# Reading an Antibody Interface on a BolA-Family Protein

One tryptophan, the only one in the whole target, sits on a helix in the region this antibody faces. Around it lie acidic, polar and proline residues, so the site offers several kinds of chemistry at once. The target is a BolA family transcriptional regulator from bacteria, and the sequence shown may be one domain of it. The binder is an antibody Fv, a heavy and a light variable domain.

Target sequence: MNPAVSSQIEQILSQSLQATLVQVEDESHRHAGHRGRQDPLSQGGHFNVQVVSPQFAAKPLLQRHRLVYTALDKLMGREIHALSIHAHTPEEWQQRSERD

Starting binder: VH: QVQLTESGPGLVAPSQSLSITCTVSGFSLTSNGVHWVRQPPGKGLEWLVVIQLHGSTFYNSALKSRLSISKDNSKSQVFLKMNSLQTDDTAMYYCARRRNIFYWGQGTTLTVSS VL: DIELTQSPATLSVTPGDSVSLSCRASQSLGKVVHWYQQKSHESPRLLIKYASKLESGIPSRFSGSGSGTDFTLSINSVETEDFGMYFCQQLYTPRTTFGGGTKLEIK

Here is the predicted structure of the unmutated complex.
């Protein structure tokens, strides 16, 4: 039994980036093609991820995204067709949550 | 209402295994990580382990060989197992929900004694 | 793992005194440090979150400051109910850690 792709993404990012939080949203249903026009070569899903990691400290956005893509390399172009990344340090994340 | 309740055996003989259950309500284990922390009598807090929302785990490296954690999302339960108990494993055992801060359970006492 | 060193181990004071408790981290944590009070055989009670933000329901005589590696909990005019243990905690990494504690006791 294979875990869901969302669970795979969470486990890879948590361990590779020592993440304190990974939230994965599968948005494949919003980007699914019409019936009969589904491209069989485009079988991957669309995912939004929020990742909170101390490894993002002192890194600009481009470098943070590279860390995420590098961690997920085995899934890119296969299980993952499109990926939206929101990468935060633990301190940046606490400010967003506290404004709730 | 967020609530975490620990339940365990209370008294266990040395060399045996511990199993403690954290039963949660007021939040989902698929959206929240749960930690275990212990406190020996008269001493400080020692973090043991976390299970994150999708099942990823981190262990206290000094205790990793003796610890395991699992959960049942549908039953709202988190399970801590510790093998090869010794008398210095006597402590209060807490589970805690982590969002941005810890929300603690009441704790359950484990005594390891002959 | 991140080490948190609390000092002093014990503070003996008279009610009405003002005190400061120290927590020093082995690496920078930004402001992701929390302070707890713990009385005998109770769960830790959150006092200060994110180094300086007072938790709801906590008296204003408690305050926190610091960032990076050095953090301070201050109690202005200690009251008799304030005696007990005080711990700092970092939540900067998935392996959270706690300081060894400071015991605040009556002189």
């Amino acid at each position: 039994m294979n875990p869901a792709v969302s669970s795979q993404i969470e486990q890879i990012l948590s361990q590779s980036l020592q993440a304190t939080l990974v939230q994965v949203e599968d948005e494949s249903h919003r980007h699914a093609g019409h019936r009969g026009r589904q491209d069989p070569l485009s079988q991957g899903g669309h995912f939004n991820v929020q990742v909170v990691s101390p490894q993002f400290a002192a890194k600009p956005l481009l470098q943070r995204h590279r860390l995420v893509y590098t961690a997920l390399d085995k899934l890119m172009g296969r299980e993952i067709h499109a990926l939206s990344i929101h990468a935060h340090t633990p301190e940046e994340w606490q400010q967003r949550s506290e404004r709730d | 209402q967020v609530q975490l309740t620990e339940s365990g055996p209370g008294l266990v003989a040395p060399s045996q295994s511990l199993s403690i259950t954290c039963t949660v309500s007021g939040f989902s284990l698929t959206s929240n990580g749960v930690h275990w922390v212990r406190q020996p009598p008269g001493k400080g807090l020692e973090w043991l382990v976390v299970i994150q929302l999708h099942g990823s785990t981190f262990y206290n490296s000094a205790l990793k060989s003796r610890l395991s954690i699992s959960k049942d999302n549908s039953k709202s339960q988190v399970f801590l197992k510790m093998n090869s108990l010794q008398t210095d494993d006597t402590a209060m055992y807490y589970c805690a929900r982590r969002r941005n801060i810890f929300y603690w359970g009441q704790g359950t006492t484990l005594t390891v004694s002959s | 793992d991140i080490e948190l060193t609390q000092s002093p181990a014990t503070l003996s004071v008279t009610p009405g005194d003002s005190v400061s408790l120290s927590c020093r981290a082995s690496q920078s944590l930004g402001k992701v440090v929390h302070w707890y009070q713990q009385k005998s055989h109770e769960s830790p009670r959150l006092l200060i979150k994110y180094a300086s933000k007072l938790e709801s329901g906590i008296p204003s005589r408690f305050s926190g400051s610091g960032s990076g590696t050095d953090f301070t909990l201050s109690i202005n005019s200690v009251e008799t109910e304030d005696f007990g243990m005080y711990f700092c905690q970092q939540l900067y990494t998935p392996r959270t850690t706690f300081g060894g504690g400071t015991k605040l006791e009556i002189k």

Binder residues carry the prefix H: (heavy chain) or L: (light chain); residues without a prefix belong to the target. Numbers simply count along each chain. The tryptophan above is W93. Both the structures and the verdicts here are computed, not measured, so whether any of these designs really binds is unknown. Each mutant is compared with the template, meaning the best design so far, which at first is the starting binder.

## The third heavy loop

Problem: In CDR-H3, the template takes the mutation R to Q at position H:98. Does losing a long, charged side chain matter here?

Solution: The predicted effect is neutral, and the template stays. H:R98 rests against T20, while H:Q98 keeps no steady target contact. H:F58 also loses S14, and the backbone of L:K31 loses its hydrogen bond to E91. The arginine's contact with T20 probably contributes little in this pose.

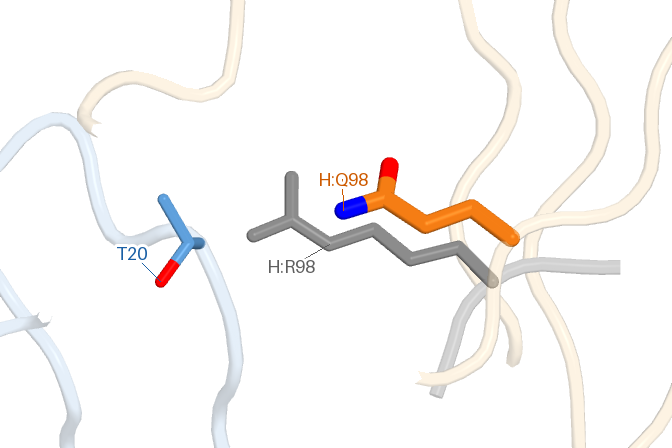
Close-up of R to Q at position H:98, with the old side chain in gray, the new one in orange and target residue T20 in blue. Only one of the repeated predictions is pictured each time, with dashes for its possible hydrogen bonds; only those that persist from model to model count as bonds in the text.

Problem: Two positions along the same loop, the mutation is N to S at position H:100. Can a smaller polar residue do the asparagine's job?

Solution: This mutant underperforms the template in silico and is not carried forward. H:N100 hydrogen-bonds to S97, whereas H:S100 only grazes that residue. Serine's shorter side chain may simply reach less far.

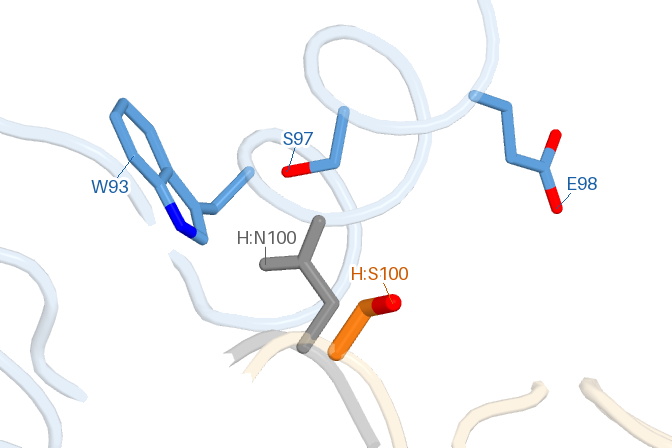
Close-up of N to S at position H:100, with target residues W93, S97 and E98.

## The second heavy loop and the first light loop

Problem: Three mutations enter CDR-H2 together: G to L at position H:55, S to I at position H:56 and F to L at position H:58. What happens when this loop becomes more aliphatic?

Solution: Computed binding goes down sharply, and the template is kept. Before the change, H:S56 hydrogen-bonds to Q15, H:F58 lies against S14, Q15 and Q18, and H:G55 makes only slight contact with E10. Afterwards the model finds no placement it can trust. Isoleucine cannot replace the serine's hydrogen bond, which may contribute, but the trial cannot divide the blame among the three.

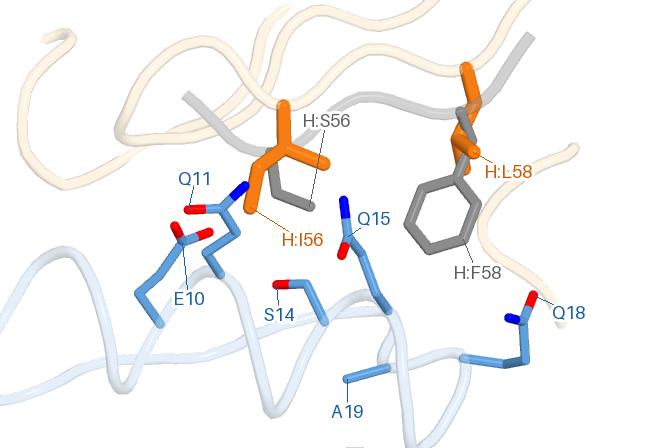
Close-up of S to I at position H:56 and F to L at position H:58, with target residues E10, Q11, S14, Q15, Q18 and A19.

Problem: In CDR-L1, the mutation is V to Y at position L:32. What might a larger, aromatic side chain with a hydroxyl group change?

Solution: The mutant is strongly favored by the calculation and becomes the new template. L:V32 touches P90 and E91; L:Y32 keeps both, adds P54 and hydrogen-bonds to E91. The whole pose shifts too. H:Q52 now meets E10, and H:L53 reaches Q23 and hydrogen-bonds to E10 through its backbone. In exchange, H:Q52 gives up its bond to the backbone of A19, and the backbones of H:T57 and L:K31 lose their bonds to Q15 and E91. Tyrosine's size and polar group together plausibly suit this patch of prolines and acid.

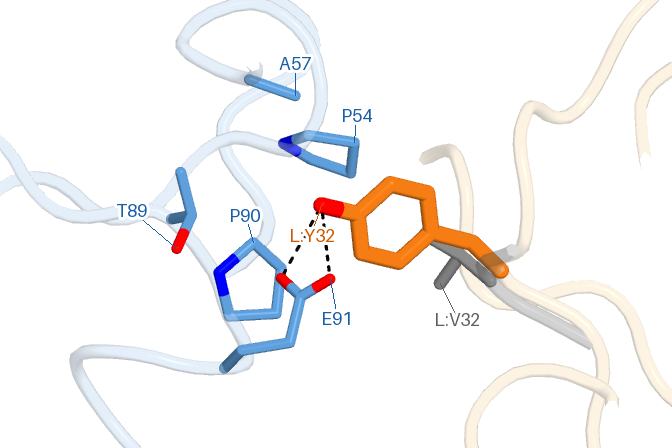
Close-up of V to Y at position L:32, the old binder laid onto the new pose, with target residues P54, A57, T89, P90 and E91.

## Between the heavy loops and the third light loop

Problem: The new template receives L to V at position H:53 and H to L at position H:54, both in CDR-H2, plus P to Q at position L:94 in CDR-L3. Does the trio help?

Solution: The predicted effect is negative, so the template stands. H:V53 keeps its backbone bond to E10 but loses L21 and Q23, as might be expected of a smaller side chain. H:L54 still covers S6, E10 and V24 and keeps its backbone bonds to S7 and E10, yet it lacks the histidine side chain's bond to the backbone of V24. L:Q94 keeps S14 and trades packing against Q18 and A19 for hydrogen bonds to both. No single mutation can be held responsible.

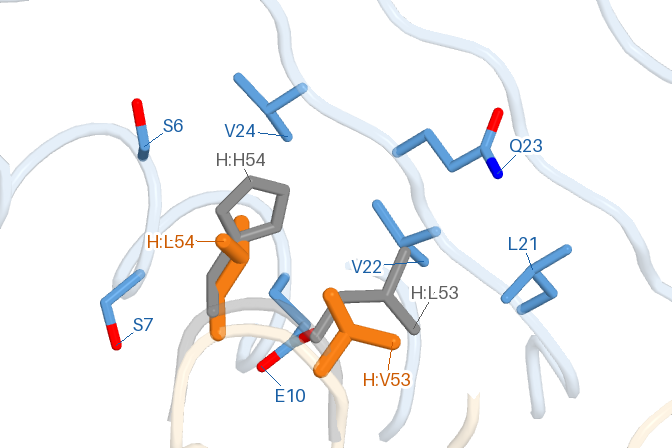
Close-up of L to V at position H:53 and H to L at position H:54, with target residues S6, S7, E10, L21, V22, Q23 and V24.

Problem: Now a single CDR-H2 mutation, Q to F at position H:52. Is an aromatic ring a fair swap for an amide?

Solution: On this template the swap is disfavored by the calculation and is dropped. H:Q52 touches E10 and hydrogen-bonds to S14; H:F52 keeps E10 alone. Elsewhere H:R99 gains W93, while L:Y50 loses its bond to Q94 and L:P94 its contact with A19. Phenylalanine's side chain cannot hydrogen-bond as glutamine's does, and here it gains no new packing in return, which may explain the drop.

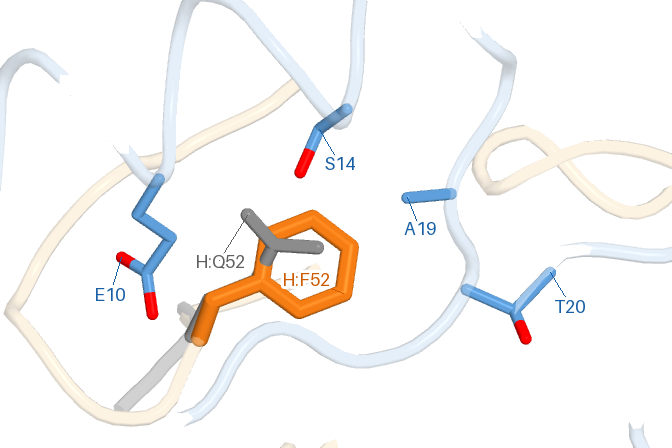
Close-up of Q to F at position H:52, with target residues E10, S14, A19 and T20.

Problem: N to S at position H:100 returns, this time on the template that carries L:Y32. Does the new setting change the answer?

Solution: The mutant roughly ties with the template in silico, so nothing is replaced. In this pose H:N100 lies against Q94 rather than bonding to S97, and H:S100 keeps that contact while adding a hydrogen bond to Q94. A small polar residue seems sufficient here.

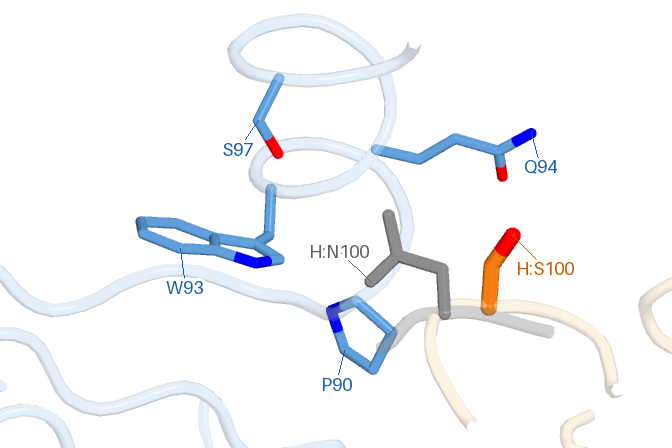
Close-up of N to S at position H:100, with target residues P90, W93, Q94 and S97.

Problem: In CDR-L3, the mutation is Y to F at position L:92. Only a hydroxyl group is removed; is it needed?

Solution: Computed binding falls steeply, and the template remains. L:Y92 rests against P54, but with L:F92 the model no longer offers a dependable pose. The listed contact does not explain this, since phenylalanine could also pack against a proline.

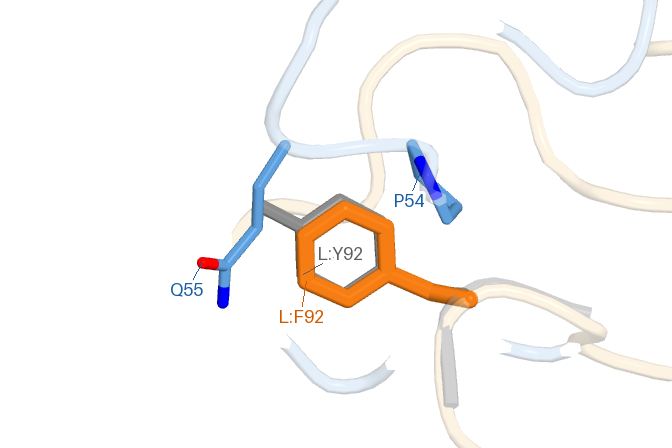
Close-up of Y to F at position L:92, the mutant laid onto the earlier design's pose, with target residues P54 and Q55.

Problem: Another trio: Q to Y at position H:52 and H to N at position H:54 in CDR-H2, with T to H at position L:93 in CDR-L3. Can the site absorb all three?

Solution: The combination is strongly disfavored by the calculation and is not kept. In the template, H:Q52 bonds to S14 and touches E10, H:H54 reaches S6, S7, E10 and V24, and L:T93 sits against Q18. None of this survives in a reliable pose. Asparagine is smaller than histidine and may cover less at position 54, but the contacts cannot say which mutation does the harm.

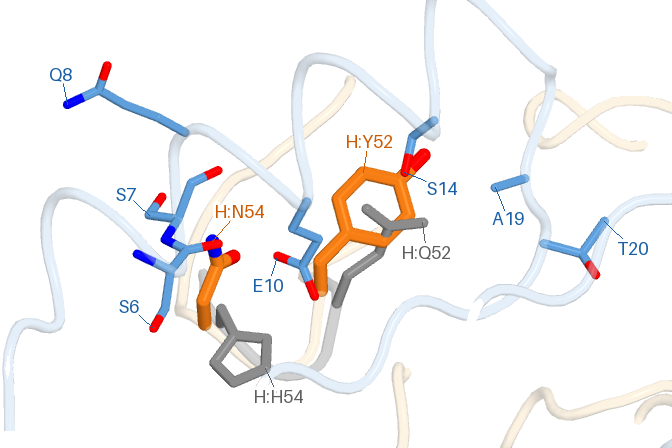
Close-up of Q to Y at position H:52 and H to N at position H:54, the mutant laid onto the earlier design's pose, with target residues S6, S7, Q8, E10, S14, A19 and T20.

## H:S56 and the light-chain tyrosines

Problem: In CDR-H2, the mutation is S to D at position H:56. How does a negative charge fare here?

Solution: Far worse than the template in the prediction, so it goes no further. H:S56 touches E10 and Q11, hydrogen-bonds to both, and adds a backbone bond to E10 and a side-chain bond to the backbone of Q11. With H:D56 no credible pose remains. Aspartate is larger than serine and brings negative charge near the acidic E10; either could hurt.

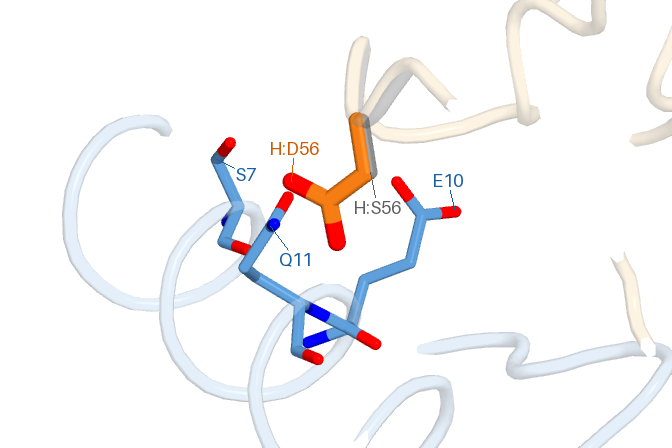
Close-up of S to D at position H:56, the mutant laid onto the earlier design's pose, with target residues S7, E10 and Q11.

Problem: The same position takes S to N at position H:56, which is polar but uncharged. Does removing the charge rescue it?

Solution: No; this mutant also underperforms by a wide margin in silico, and the template holds. The same bonds to E10 and Q11 are lost along with a trustworthy pose. Charge therefore cannot be the whole story, and the extra size shared by asparagine and aspartate is a plausible common fault.

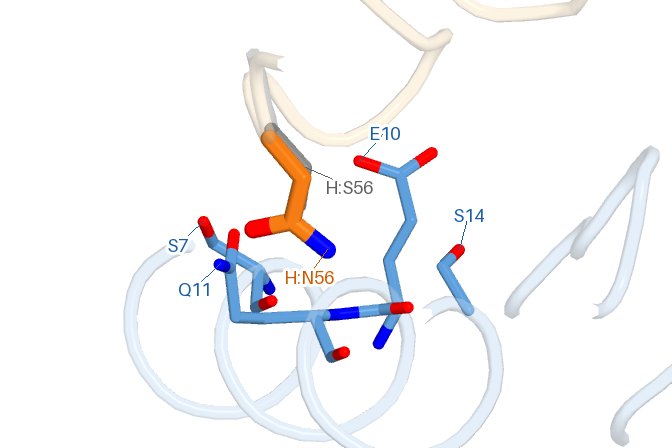
Close-up of S to N at position H:56, the mutant laid onto the earlier design's pose, with target residues S7, E10, Q11 and S14.

Problem: Back in CDR-L1, the mutation is Y to W at position L:32. Is a still larger aromatic better?

Solution: The predicted effect is strongly negative, and L:Y32 stays. Tyrosine covers P54, P90 and E91 and hydrogen-bonds to E91; with L:W32 the model cannot settle the complex. Tryptophan may be too bulky for this spot, though the contacts alone do not prove it.

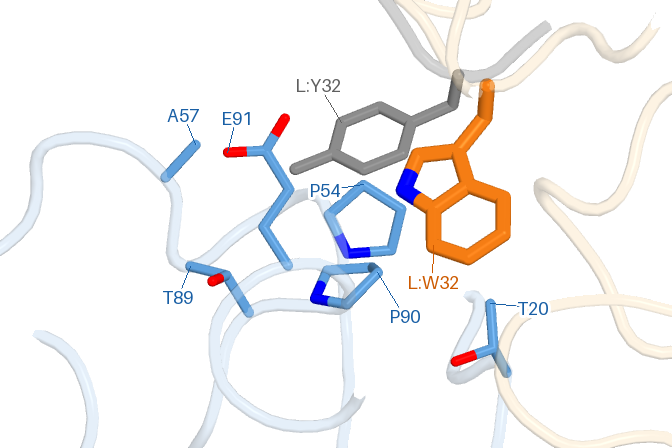
Close-up of Y to W at position L:32, with target residues T20, P54, A57, T89, P90 and E91.

Problem: CDR-L3 is tested again with Y to G at position L:92. What remains without a side chain?

Solution: Computed binding drops heavily, leaving the template in place. L:Y92 leans on P54, while L:G92 makes only a marginal contact with L21. The pose shifts, and L:P94 loses A19. Glycine has no side chain to fill the tyrosine's place, a likely part of the loss.

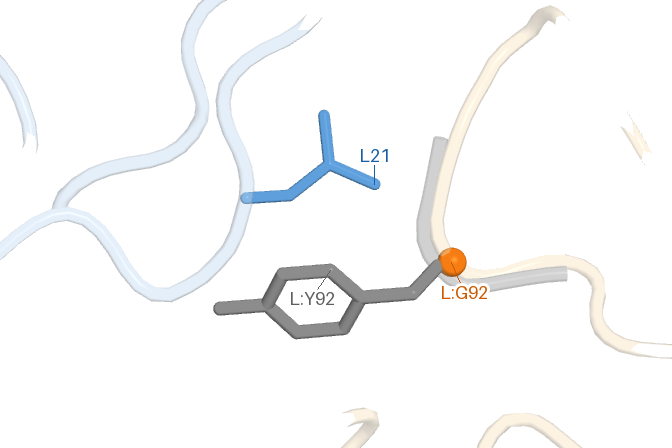
Close-up of Y to G at position L:92, the old binder laid onto the new pose, with target residue L21.

## The heavy loops around H:54

Problem: Two CDR-H2 mutations, H to R at position H:54 and F to L at position H:58, join K to L at position L:49 in the light framework. Does the set improve the fit?

Solution: It is disfavored by the calculation, and the template carries on. H:R54 keeps its hydrogen bonds and gains packing against S7, but loses packing against V24. H:L58 has only weak contact with S14 and Q15, where the phenylalanine packs firmly. L:L49 loses the lysine's faint contacts with Q94 and E98. Bonds from H:S56 to the backbone of Q11 and from L:Y50 to Q94 also disappear, as does L:P94's contact with S14. Leucine's lack of an aromatic ring may weaken position 58, but the three effects are not separated.

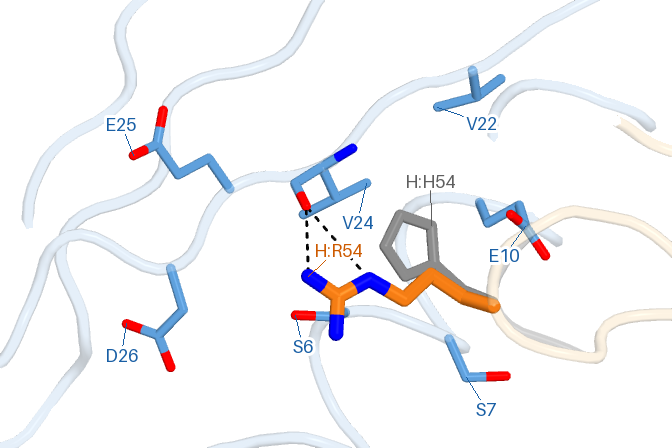
Close-up of H to R at position H:54, with target residues S6, S7, E10, V22, V24, E25 and D26.

Problem: Three mutations arrive together: G to L at position H:33 in CDR-H1, and Q to F at position H:52 and H to Y at position H:54 in CDR-H2. What does this larger, more hydrophobic set do?

Solution: The mutant outperforms in silico and becomes the template. H:L33 gains L21, where glycine has no steady contact. H:F52 loses the glutamine's bond to S14 but now packs against S14 and T20 as well as E10. H:Y54 keeps all the histidine's contacts and bonds and adds packing against S7 and Q23. L:P94 loses S14 and A19. The broader packing plausibly outweighs these losses, though credit belongs to the set, not to any one member.

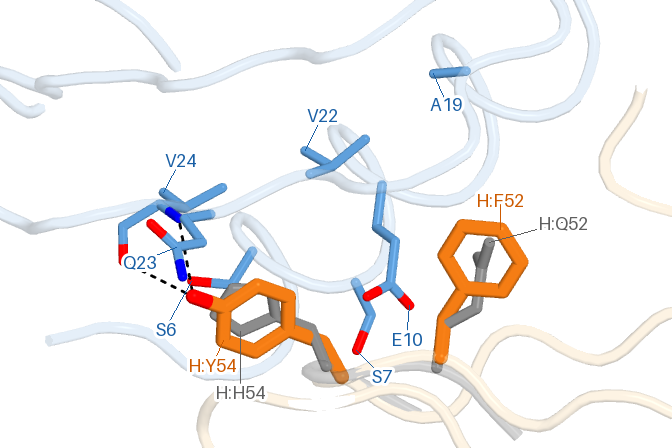
Close-up of Q to F at position H:52 and H to Y at position H:54, with target residues S6, S7, E10, A19, V22, Q23 and V24.

Problem: Finally in CDR-H2, the mutation is T to E at position H:57. Does a new negative charge register?

Solution: The calculation sees essentially no change, so the template is retained. Neither H:T57 nor H:E57 has a steady target contact, which fits the flat result; H:S56 loses its packing against Q11 but not its place in the loop.

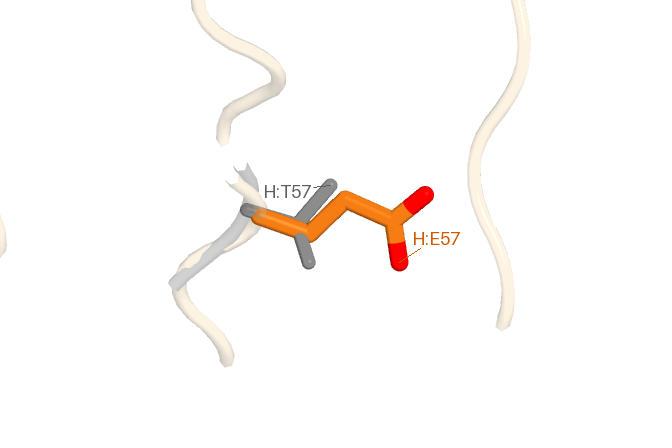
Close-up of T to E at position H:57, with no target residue close enough to be drawn.

The best design overall is therefore the mutant with H:L33, H:F52 and H:Y54, built on the template carrying L:Y32. It is predicted to do far better than the starting binder.

Final binder: VH: QVQLTESGPGLVAPSQSLSITCTVSGFSLTSNLVHWVRQPPGKGLEWLVVIFLYGSTFYNSALKSRLSISKDNSKSQVFLKMNSLQTDDTAMYYCARRRNIFYWGQGTTLTVSS VL: DIELTQSPATLSVTPGDSVSLSCRASQSLGKYVHWYQQKSHESPRLLIKYASKLESGIPSRFSGSGSGTDFTLSINSVETEDFGMYFCQQLYTPRTTFGGGTKLEIK

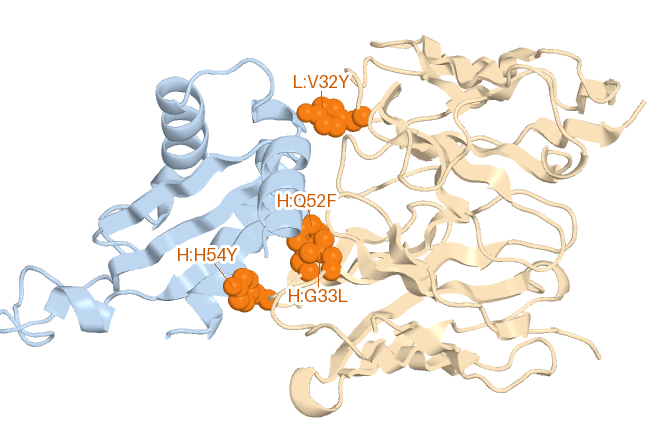
The whole final complex, with the target in pale blue, the binder in pale orange and the side chains that differ from the start as orange spheres.

## What this target wants from a binder

The predictions favor tyrosine at L:32, where it meets P54, P90 and E91; valine does less, and tryptophan fares far worse. They also favor keeping tyrosine at L:92, since neither phenylalanine nor glycine is tolerated, although the contacts do not show why the hydroxyl matters.

On the heavy chain, H:56 wants a small hydroxyl side chain beside E10 and Q11. Aspartate and asparagine each fail alone, and isoleucine fails within a set. At H:54, a tyrosine reaching from S6 to V24 appears in the favored set, while leucine, asparagine and arginine appear only in disfavored ones. That pattern is suggestive, not isolated.

Context matters at H:52. Phenylalanine is unfavorable alone but belongs to the favored set with H:L33 and H:Y54, so hydrophobic bulk here is best considered together with its neighbors. An aromatic at H:58 looks worth keeping, since leucine occurs only in losing combinations, and the same caution applies to leucine at H:53.

Some positions appear more forgiving: H:57 in the final setting, H:98 in the starting one, and H:100 once L:Y32 is present. What the predictions advise against is disturbing H:56 or L:92, or assuming that a bigger aromatic always helps.